# Supplementary Note: Sequence changes in a helical minibinder against a DUF4331 domain-containing protein

## The two chains and the site

The target is a DUF4331 domain-containing protein from Pseudomonadota, and the chain used here may be one domain of it.

Target sequence: MSNSRKIPLSKATLALLALTFGLNSAPVVASHHFESKLAQQYPQFDLTDMFVFDSQRQGYTAFMMDVNPTTKDRADFGENGVYSFHIANGNSLSAGGITITVNLQGEQLVFGLADGANQAIGMKGKEFGRAAIGKASKFKNGIKVWSGAAHDPFVGNSEGIIGFLTTLIGEGKLELSKFSKGVDLFKDFRSSIILIEVPNKMLPKNIQVYATSAMYNVDQWVQVNRVANPLVTHLFLANNKMEVSEHVHHRPDSDASRRYAISGMVLRAVALDGKRKDLVEYSDSVAEQLLPDMISYTVGSRAEYSYSNINGRKPSDDAMDAVLSLFMGRKVTDHANTFNRHPNKFPYVVPVK

The binder is a 91-residue helical minibinder.

Starting binder sequence: MSEEEISPEEFKEIAEELVEDAKEAVDEGFSSAEEFGISKEPALSVAFKLIGGVERILRLLANSNPDSKEQYQELQKAIHDLEKRIVESVE

Predicted starting complex, target first:
Amino acid sequence: MSNSRKIPLSKATLALLALTFGLNSAPVVASHHFESKLAQQYPQFDLTDMFVFDSQRQGYTAFMMDVNPTTKDRADFGENGVYSFHIANGNSLSAGGITITVNLQGEQLVFGLADGANQAIGMKGKEFGRAAIGKASKFKNGIKVWSGAAHDPFVGNSEGIIGFLTTLIGEGKLELSKFSKGVDLFKDFRSSIILIEVPNKMLPKNIQVYATSAMYNVDQWVQVNRVANPLVTHLFLANNKMEVSEHVHHRPDSDASRRYAISGMVLRAVALDGKRKDLVEYSDSVAEQLLPDMISYTVGSRAEYSYSNINGRKPSDDAMDAVLSLFMGRKVTDHANTFNRHPNKFPYVVPVK
Amino acid sequence: MSEEEISPEEFKEIAEELVEDAKEAVDEGFSSAEEFGISKEPALSVAFKLIGGVERILRLLANSNPDSKEQYQELQKAIHDLEKRIVESVE
């Protein structure tokens, strides 16, 4: 029956006792940042959020990424690296779509364009413009850009996330009361922002978008981070450091293997909550919705990132409530309030002065 | 002590034994809860805590044995199947 009885009993017993007597508080990373050793060593490449939404300018789509959560008074982008928006045509990573690349040269950002969403790591597109950091620029192809240091647009109750996940993972208990304080730890954070407004005419009607950061490390290009949907790594993959590493270092077409980790976390939460029926079907549907990890957007439509509708993402959307609600299969809140750091005008963030 | 590398085959054997032992403990726990008329909600919490412990052991072993990454990833389905079994035991 069981050749598995070969394992030394004392080894397994000691590990189980350690897990039951006090190691249930294993650290859960509070931030959706710093998922890789390279991001910790080179925070200039720590890509933390991505947004895609209808621009204030009619006929334009805004793409924005936040990098470097250690930003001070000036934007701090990495040399010898590339930041990219990957814009797929529908579900196709291999055909159609475009990639917009950004790299630092001196005190300017260089903007490039390439056909297709899938690109070799570290690829730089065909240059279409350069822009000084801190100043808006418009290029001949109709693209408008801005970059700079800004107050972090993300609002989230990180202390609540840590407490919630610690009890869920370590104790098998669901405690939404861990969010009751409603403290937004990102209120005093700053980010280095890259914002690009693209004419809708350059885009497919239905897009899926992700962003990447890559750097030349030692003797090869390495993808440092990748983001689309918020909190995939910190909530849905929280118990799975190896899968977080696979996620941040690879493209979305490798995502299918992570489905069970995601649906398992959701299933535990919704089963303990006891508020839904069809628990297995729901939890599997969440993994299907999140993978491959890209944000869907219908170009020309009003963007909204909420529990009831995911169509792009604005900086002003309450992404934490949206993803917590998706995780729980019902509307819930992290109790962190949005603040007046989401202007409705270009550049849609509050620059540091 | 437990920092020595094991082969991918040894990792798989250890992991399959842990998952099977957890399945047996879950089945016995729910049978006992039904026999004694205990609410299934506390049993669900204990079952998920046990699965969390198994996952933590497997994660620690996989982190110490990078050659076993593929086997660890394959186990994610087996762990999810156990989660489904736990939920079905309550329904």
């Amino acid at each position: 029956m069981s050749n598995s009885r070969k394992i030394p009993l004392s080894k397994a017993t000691l590990a189980l006792l350690a897990l039951t007597f006090g190691l249930n508080s294993a650290p859960v990373v509070a931030s959706h940042h710093f998922e890789s050793k390279l991001a910790q060593q080179y925070p200039q490449f720590d890509l933390t959020d991505m947004f895609v939404f209808d621009s204030q300018r009619q006929g334009y789509t805004a793409f924005m990424m936040d990098v470097n959560p250690t930003t001070k008074d000036r934007a701090d982008f990495g040399e010898n690296g590339v930041y990219s928006f990957h814009i797929a045509n529908g579900n196709s990573l291999s055909a159609g779509g475009i990639t917009i690349t950004v790299n630092l040269q001196g005190e300017q950002l260089v903007f490039g364009l390439a056909d297709g969403a899938n690109q070799a790591i570290g690829m730089k597109g065909k240059e279409f413009g350069r822009a000084a950091i801190g100043k808006a620029s418009k290029f001949k192809n109709g693209i408008k850009v801005w970059s700079g240091a800004a107050h972090d647009p993300f609002v989230g109750n990180s202390e609540g996330i840590i407490g919630f996940l610690t009890t869920l993972i370590g104790e098998g208990k669901l405690e939404l009361s861990k969010f009751s304080k409603g403290v937004d730890l990102f209120k005093d954070f700053r980010s280095s922002i890259i914002l690009i407004e693209v004419p809708n005419k350059m885009l497919p009607k239905n897009i899926q978008v992700y962003a990447t950061s890559a750097m030349y490390n030692v003797d090869q290009w390495v993808q440092v981070n990748r983001v689309a949907n918020p909190l995939v790594t910190h909530l849905f993959l929280a118990n799975n450091k190896m899968e977080v590493s696979e996620h941040v270092h690879h493209r979305p077409d490798s995502d299918a293997s992570r489905r069970y980790a995601i649906s398992g976390m959701v299933l535990r939460a919704v089963a303990l909550d006891g508020k839904r029926k069809d628990l297995v079907e729901y939890s599997d549907s969440v993994a299907e919705q999140l993978l491959p990890d890209m944000i869907s957007y219908t170009v020309g439509s009003r963007a909204e990132y909420s529990y009831s509708n995911i169509n792009g993402r604005k900086p002003s959307d309450d992404a934490m409530d949206a993803v917590l609600s998706l995780f729980m299969g019902r509307k819930v809140t992290d109790h962190a309030n949005t603040f007046n750091r989401h202007p409705n005008k270009f550049p849609y963030v509050v620059p540091v002065k | 002590m437990s920092e020595e590398e094991i082969s991918p085959e040894e990792f798989k054997e250890i992991a399959e034994e842990l998952v099977e032992d957890a399945k047996e403990a879950v089945d016995e726990g729910f049978s006992s809860a039904e026999e004694f008329g205990i609410s299934k909600e506390p049993a669900l919490s204990v079952a998920f805590k046990l699965i969390g412990g198994v996952e933590r052991i497997l994660r620690l072993l996989a982190n110490s044995n990078p050659d076993s990454k593929e086997q660890y990833q394959e186990l994610q389905k087996a762990i999810h199947d156990l989660e489904k079994r736990i939920v079905e035991s309550v329904e």

All structures here are computed models, and every change in binding is a prediction, not a measurement. Each round applies one or two mutations to the parent sequence, meaning the best design so far. All mutations are in the binder.

In the starting model, binder helices 2 and 3 do most of the work. On helix 2, Leu44 and Phe48 pack on target Ala271 and Leu272, with Phe48 also against target Arg268, while Lys49 forms a salt bridge with target Glu171. On helix 3, Lys69 pairs with target Glu246, His80 sits by target Tyr260, Ser263 and Asp284, and Glu83 pairs with target Arg268. The site therefore mixes greasy helix surface with charged residues of both signs.

## Helix 1, target Glu171 and target Arg268

Round 1 tests p.Glu17Ile, in binder helix 1. Should p.Glu17Ile be adopted, the target is predicted to be held more weakly. In the parent sequence, Glu17 has no steady contact with the target. Ile17 gains only a faint touch on target Leu9, while the binder's pose shifts and its Glu91 comes to rest against target Leu279. Exchanging a charged side chain for a greasy one probably brings little here, because almost no target surface is there to receive it. The parent sequence is unchanged.

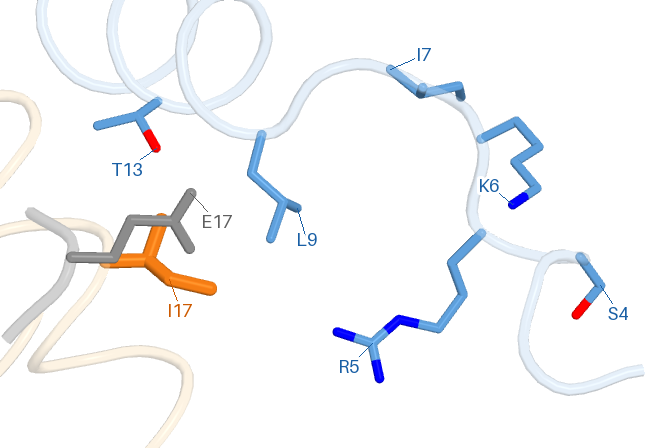
Close-up of p.Glu17Ile, with the old side chain gray, the new one orange and target residues Ser4, Arg5, Lys6, Ile7, Leu9 and Thr13 blue. Throughout, dashed lines are the polar contacts of just the one model drawn; some don't hold up in repeat predictions, and the text doesn't count them.

Round 2 combines p.Lys49Tyr on helix 2 with p.Lys69Arg on helix 3. Mutant: p.Lys49Tyr with p.Lys69Arg; predicted classification: strongly affinity-reducing. Lys49 packs on target Glu171 and forms a salt bridge with it. Tyr49 packs on target Gly170 and Glu171, but has no charge to offer the glutamate. Arg69 keeps what Lys69 had: packing on target Met242 and Glu246, and the salt bridge to Glu246. The pose also shifts. Binder Arg56 gains a hydrogen bond to target Ser25 and binder Arg59 packs on target Asn240, while binder Ile57 loses target Leu16 and binder Glu83 no longer packs on target Gly264. The lost charge pairing at position 49 is a likely cost, though this pair alone cannot separate the two mutations. The parent sequence is unchanged.

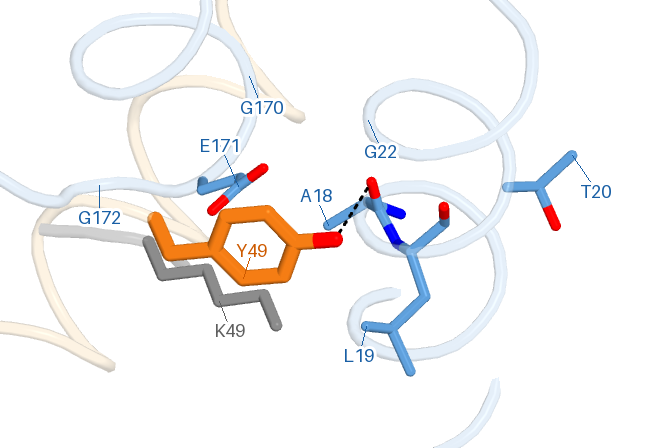
Close-up of p.Lys49Tyr beside target residues Ala18, Leu19, Thr20, Gly22, Gly170, Glu171 and Gly172.

Round 3 tests p.Glu83Pro, on helix 3. Benchmarked against the parent sequence, the p.Glu83Pro variant ranks far lower for predicted binding. Glu83 packs on target Gly264 and Arg268 and forms a salt bridge with Arg268. Pro83 cannot be placed with confidence. Proline carries no charge to answer the arginine and tends to disrupt a helix, so both effects may contribute. The parent sequence is unchanged.

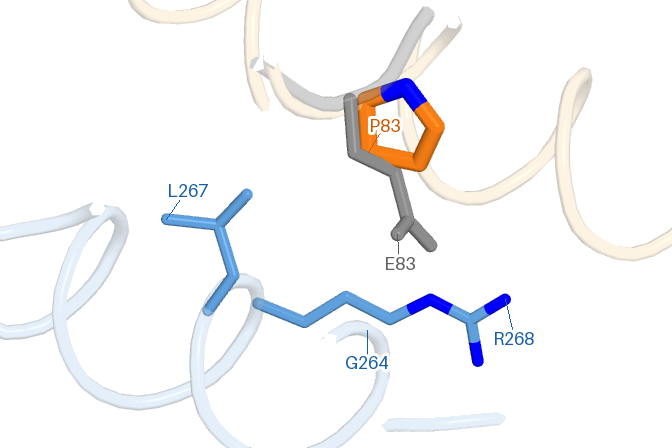
Close-up of p.Glu83Pro beside target residues Gly264, Leu267 and Arg268.

Round 4 returns to helix 1 with p.Glu17Pro. Should p.Glu17Pro be adopted, the target is predicted to be held more weakly. Neither Glu17 nor Pro17 makes a steady contact with the target. The pose shifts: binder Ser45 hydrogen-bonds to the backbone of target Glu171 and binder Arg59 packs on target Asn240, while binder Ile57 loses target Leu16. The contacts do not explain the drop; proline's poor fit within a helix is one possible reason. The parent sequence is unchanged.

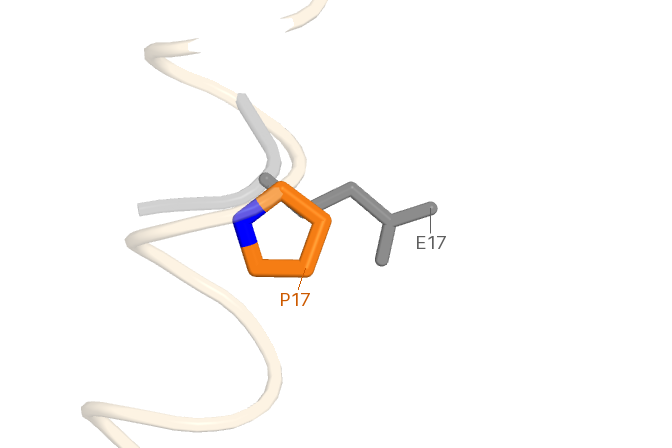
Close-up of p.Glu17Pro, with the old binder laid onto the new pose and no target residue close enough to be drawn.

Round 5 combines p.Lys49His and p.Asn63Met, both on helix 2. Mutant: p.Lys49His with p.Asn63Met; predicted classification: strongly affinity-reducing. His49 packs on target Gly170 and Glu171, but the salt bridge to Glu171 disappears. Asn63 has no steady target contact, and Met63 only grazes target Met242. As the pose shifts, binder Arg59 gains packing on target Asn240 and Met242, and binder Ile57 loses target Leu16. Histidine is mostly uncharged at neutral pH, so it is probably a weak partner for Glu171, although p.Asn63Met may also contribute. The parent sequence is unchanged.

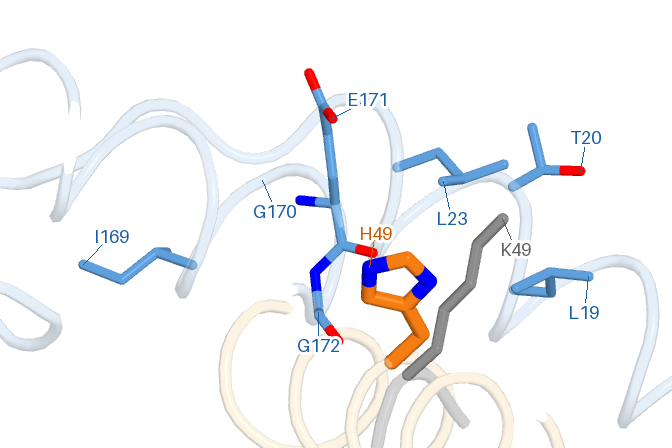
Close-up of p.Lys49His beside target residues Leu19, Thr20, Leu23, Ile169, Gly170, Glu171 and Gly172.

## The target Tyr260–Asp284 patch and the loop at target Ser25

Round 6 tests p.His80Tyr, on helix 3. Benchmarked against the parent sequence, the p.His80Tyr variant ranks higher for predicted binding. His80 packs on target Tyr260 and Ser263 and hydrogen-bonds to target Ser263 and Asp284. Tyr80 gives up the bond to Ser263 but keeps the one to Asp284, and its packing spreads to target Gly264, Leu267 and Asp284. The larger aromatic ring probably suits this partly greasy, partly polar patch by covering more of it. This mutation is carried forward, and the parent sequence now contains Tyr80.

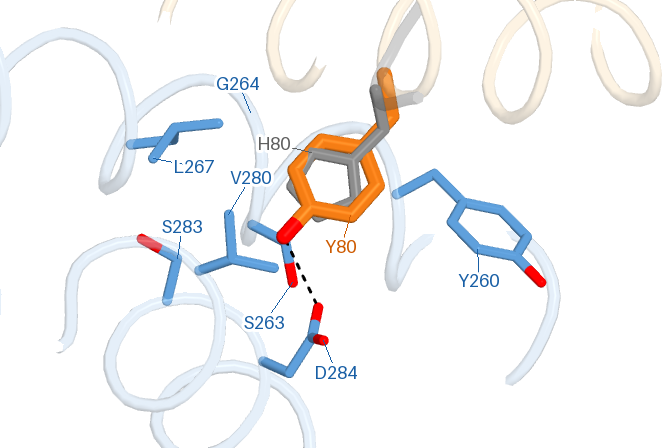
Close-up of p.His80Tyr beside target residues Tyr260, Ser263, Gly264, Leu267, Val280, Ser283 and Asp284.

Round 7 tests p.Arg56Lys, on helix 2. Should p.Arg56Lys be adopted, the target is predicted to be held about equally tightly. Arg56 only brushes target Asn24, whereas Lys56 packs on target Ser25 and hydrogen-bonds to it. Elsewhere, binder Glu24 forms a salt bridge with target Lys11, and binder Lys49 packs on target Leu19. The positive charge at position 56 is retained, which may be why little changes; the added contacts bring no clear predicted benefit. The parent sequence is unchanged.

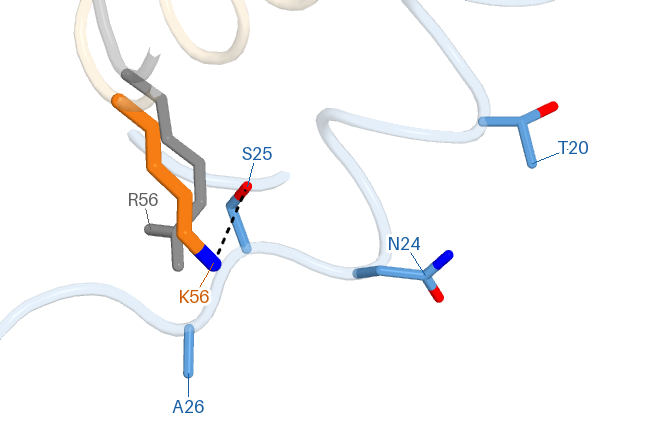
Close-up of p.Arg56Lys beside target residues Thr20, Asn24, Ser25 and Ala26.

## Target Glu171 and the target Arg268–Leu272 ridge

Round 8 tests p.Lys49Met by itself. Mutant: p.Lys49Met; predicted classification: strongly affinity-reducing. Met49 still packs on target Glu171, but the salt bridge is gone. The pose shifts, and binder Arg59 gains packing on target Met242. With no second mutation present, the drop belongs to position 49, and the likeliest reason is the loss of a positive charge facing Glu171. The parent sequence is unchanged.

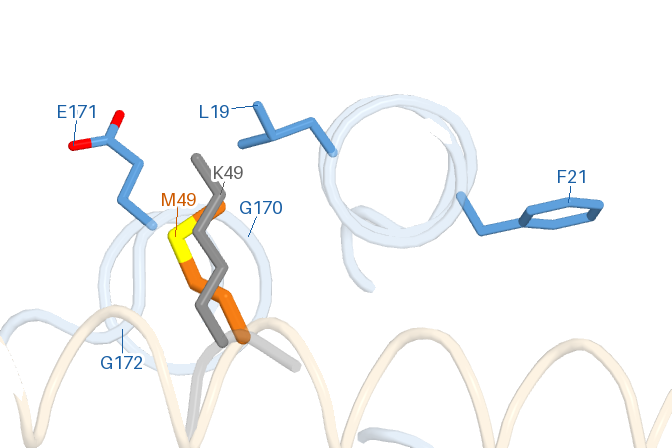
Close-up of p.Lys49Met beside target residues Leu19, Phe21, Gly170, Glu171 and Gly172.

Round 9 tests p.Phe48Met, one residue earlier on helix 2. Benchmarked against the parent sequence, the p.Phe48Met variant ranks lower for predicted binding. Phe48 packs on target Arg268, Ala271 and Leu272; Met48 keeps Arg268 and Leu272 but loses Ala271. Binder Gln76 gains packing on target Ala261. Methionine is greasy but lacks the broad aromatic ring, which probably leaves this ridge less well covered. The parent sequence is unchanged.

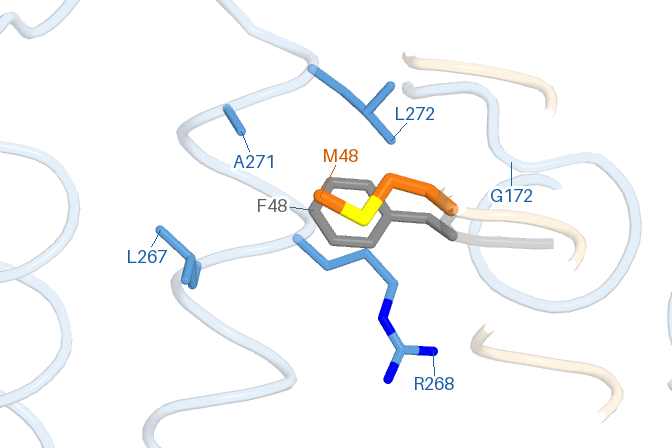
Close-up of p.Phe48Met beside target residues Gly172, Leu267, Arg268, Ala271 and Leu272.

Round 10 combines p.Leu44Trp and p.Lys49Arg, both on helix 2. Should p.Leu44Trp and p.Lys49Arg be adopted together, the target is predicted to be held far more weakly. Leu44 packs on target Ala271 and Leu272, while Trp44 keeps only Ala271. Arg49 packs on target Leu19 and Glu171 and hydrogen-bonds to the backbone of target Gly170, but the salt bridge to Glu171 is no longer seen. Binder Lys69 also stops packing on target Glu246. The bulk of tryptophan and the lost salt bridge may both matter, and the pair does not separate them. The parent sequence is unchanged.

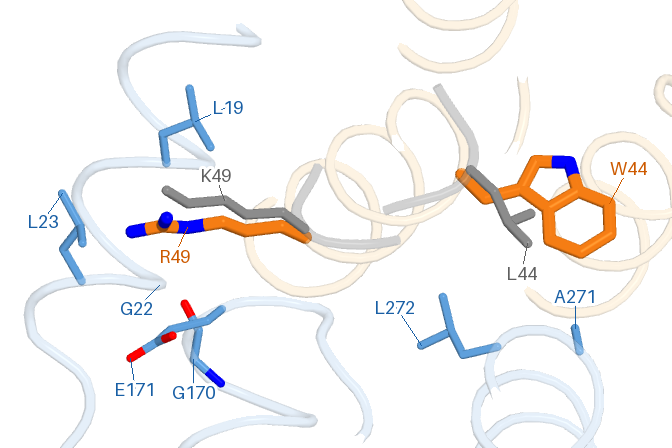
Close-up of p.Leu44Trp and p.Lys49Arg beside target residues Leu19, Gly22, Leu23, Gly170, Glu171, Ala271 and Leu272.

Round 11 combines p.Phe48Tyr on helix 2 with p.Lys77Met on helix 3. Mutant: p.Phe48Tyr with p.Lys77Met; predicted classification: strongly affinity-reducing. Tyr48 still packs on target Arg268, Ala271 and Leu272, and Met77 still packs on target Tyr260, as Lys77 does. The only listed loss is binder Leu44's packing on target Ala271. These contacts hardly account for so large a drop. The added hydroxyl at 48 or the missing charge at 77 could be involved, but neither is tested alone. The parent sequence is unchanged.

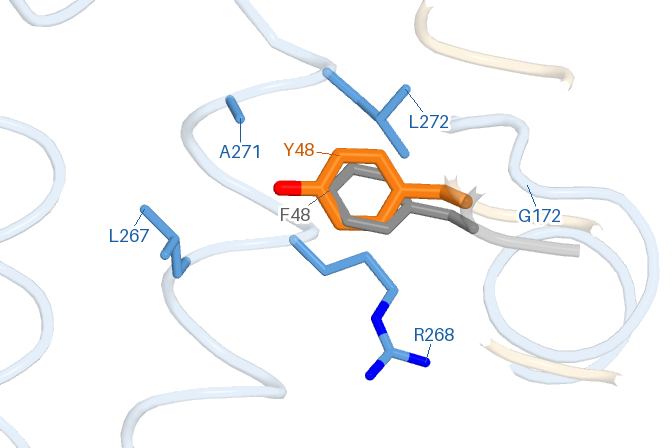
Close-up of p.Phe48Tyr beside target residues Gly172, Leu267, Arg268, Ala271 and Leu272.

## The target Asn240–Glu243 edge and the binder's outer positions

Round 12 combines p.Ile57Val on helix 2 with p.Gln76Glu on helix 3. Benchmarked against the parent sequence, the variant with p.Ile57Val and p.Gln76Glu ranks higher for predicted binding. Ile57 packs on target Leu17, a contact Val57 does not keep. Gln76 lies loosely near target Asn240, Glu243, Tyr260 and Ala261. Glu76 hydrogen-bonds to Asn240 and packs on Glu243, despite the like charges lying close together, and binder Gln73 gains a hydrogen bond to Glu243. The new polar contacts may outweigh that repulsion, but the two mutations are not separated. Both are carried forward, and the parent sequence now contains Val57, Glu76 and Tyr80.

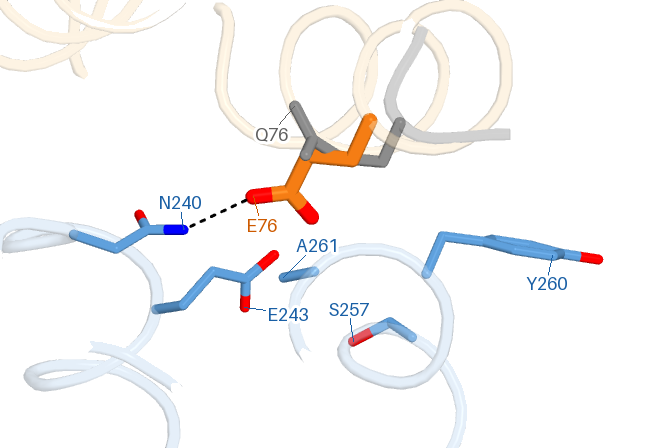
Close-up of p.Gln76Glu beside target residues Asn240, Glu243, Ser257, Tyr260 and Ala261.

Round 13 tests p.Gly29Ile, at helix 1. Should p.Gly29Ile be adopted, the target is predicted to be held about equally tightly. Neither Gly29 nor Ile29 has a steady target contact. Elsewhere, binder Ala62 loses target Met242, and binder Tyr72 loses both its packing on target Asn240 and its hydrogen bond to it. These losses carry no clear predicted penalty, and the contacts do not say why. The parent sequence is unchanged.

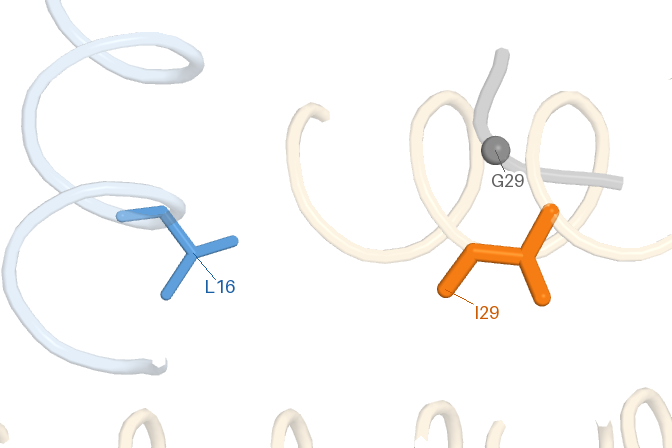
Close-up of p.Gly29Ile, with target residue Leu16 drawn.

Round 14 combines p.Glu41Gln and p.Gly53Lys, both on helix 2. Mutant: p.Glu41Gln with p.Gly53Lys; predicted classification: roughly affinity-neutral. Glu41 has no steady target contact, and Gln41 only grazes target Ala271 and Leu272; position 53 is without one before and after. The pose shifts. Binder Gln73 packs on target Met242 and binder Glu83 on target Arg268, while binder Arg59 comes near the like charge of Arg268. Binder Ala62 loses target Met242, and binder Tyr72 loses its packing on target Asn240. Both mutated positions sit at the margin, which probably explains the small effect. The parent sequence is unchanged.

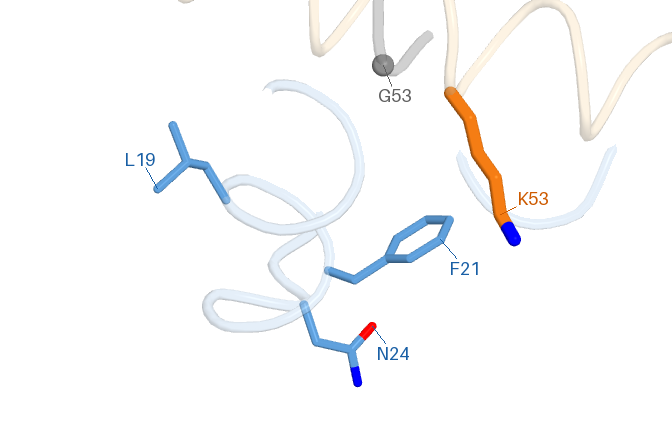
Close-up of p.Gly53Lys, with target residues Leu19, Phe21 and Asn24 drawn.

Round 15 combines p.Pro66Met, in the loop between helices 2 and 3, with p.Gln71Lys on helix 3. Benchmarked against the parent sequence, the variant with p.Pro66Met and p.Gln71Lys ranks far lower for predicted binding. Pro66 lightly touches target Met242, and Met66 does not; position 71 has no steady target contact either way. Binder Glu83 gains packing on target Arg268, while binder Ala62 loses Met242 and binder Tyr72 loses its packing and hydrogen bond with Asn240. Those same losses accompany p.Gly29Ile without a clear penalty, so the contacts do not explain this drop. The parent sequence is unchanged.

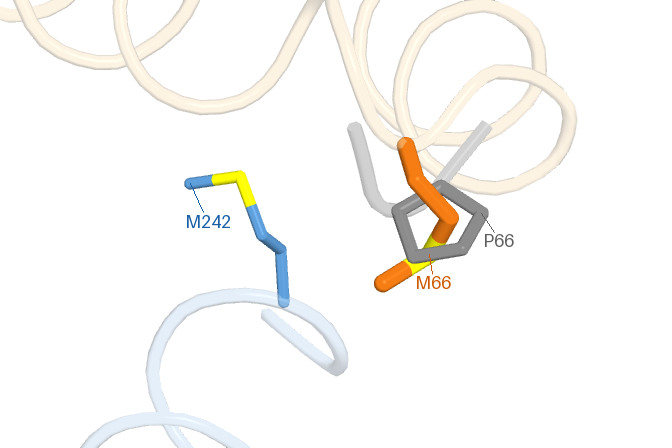
Close-up of p.Pro66Met, with target residue Met242 drawn.

The best design overall is therefore the starting sequence with p.Ile57Val, p.Gln76Glu and p.His80Tyr, predicted to bind far better than the start.

Final binder sequence: MSEEEISPEEFKEIAEELVEDAKEAVDEGFSSAEEFGISKEPALSVAFKLIGGVERVLRLLANSNPDSKEQYQELEKAIYDLEKRIVESVE

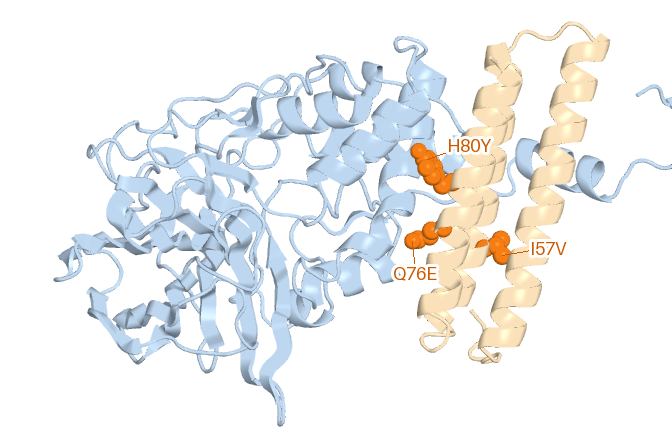
The whole final complex, with the target pale blue, the binder pale orange and the side chains that differ from the start shown as orange spheres.

## What this target wants from a binder

The predictions favor a two-helix face that matches charge at its edges and packs greasy or aromatic side chains between them. Position 49 gives the clearest lesson: lysine opposite target Glu171 is favored. Methionine alone is much worse, and tyrosine, histidine and arginine also fare badly, though each was tested with a second mutation.

At position 48, phenylalanine is favored against target Arg268, Ala271 and Leu272. Methionine is worse, and tyrosine fails only in company with p.Lys77Met, so its own effect is unknown. Leucine at 44 serves the same ridge; tryptophan there is unproven, not excluded. At position 80, a tyrosine that spans target Tyr260 to Asp284 is favored over histidine.

Glutamate at 76 appears useful beside target Asn240, with the caveat that it arrived with p.Ile57Val. Glutamate at 83 pairs with target Arg268, and proline there is best avoided. Lysine at 69 pairs with target Glu246; arginine keeps that contact, but its separate effect is untested.

Distance from the target does not make a position free to change. Both replacements of Glu17 are predicted to weaken binding, whereas p.Gly29Ile is tolerated. Changing Pro66 and Gln71 together is also best avoided. Finally, extra contacts at the margin, as with p.Arg56Lys, do not guarantee a predicted gain.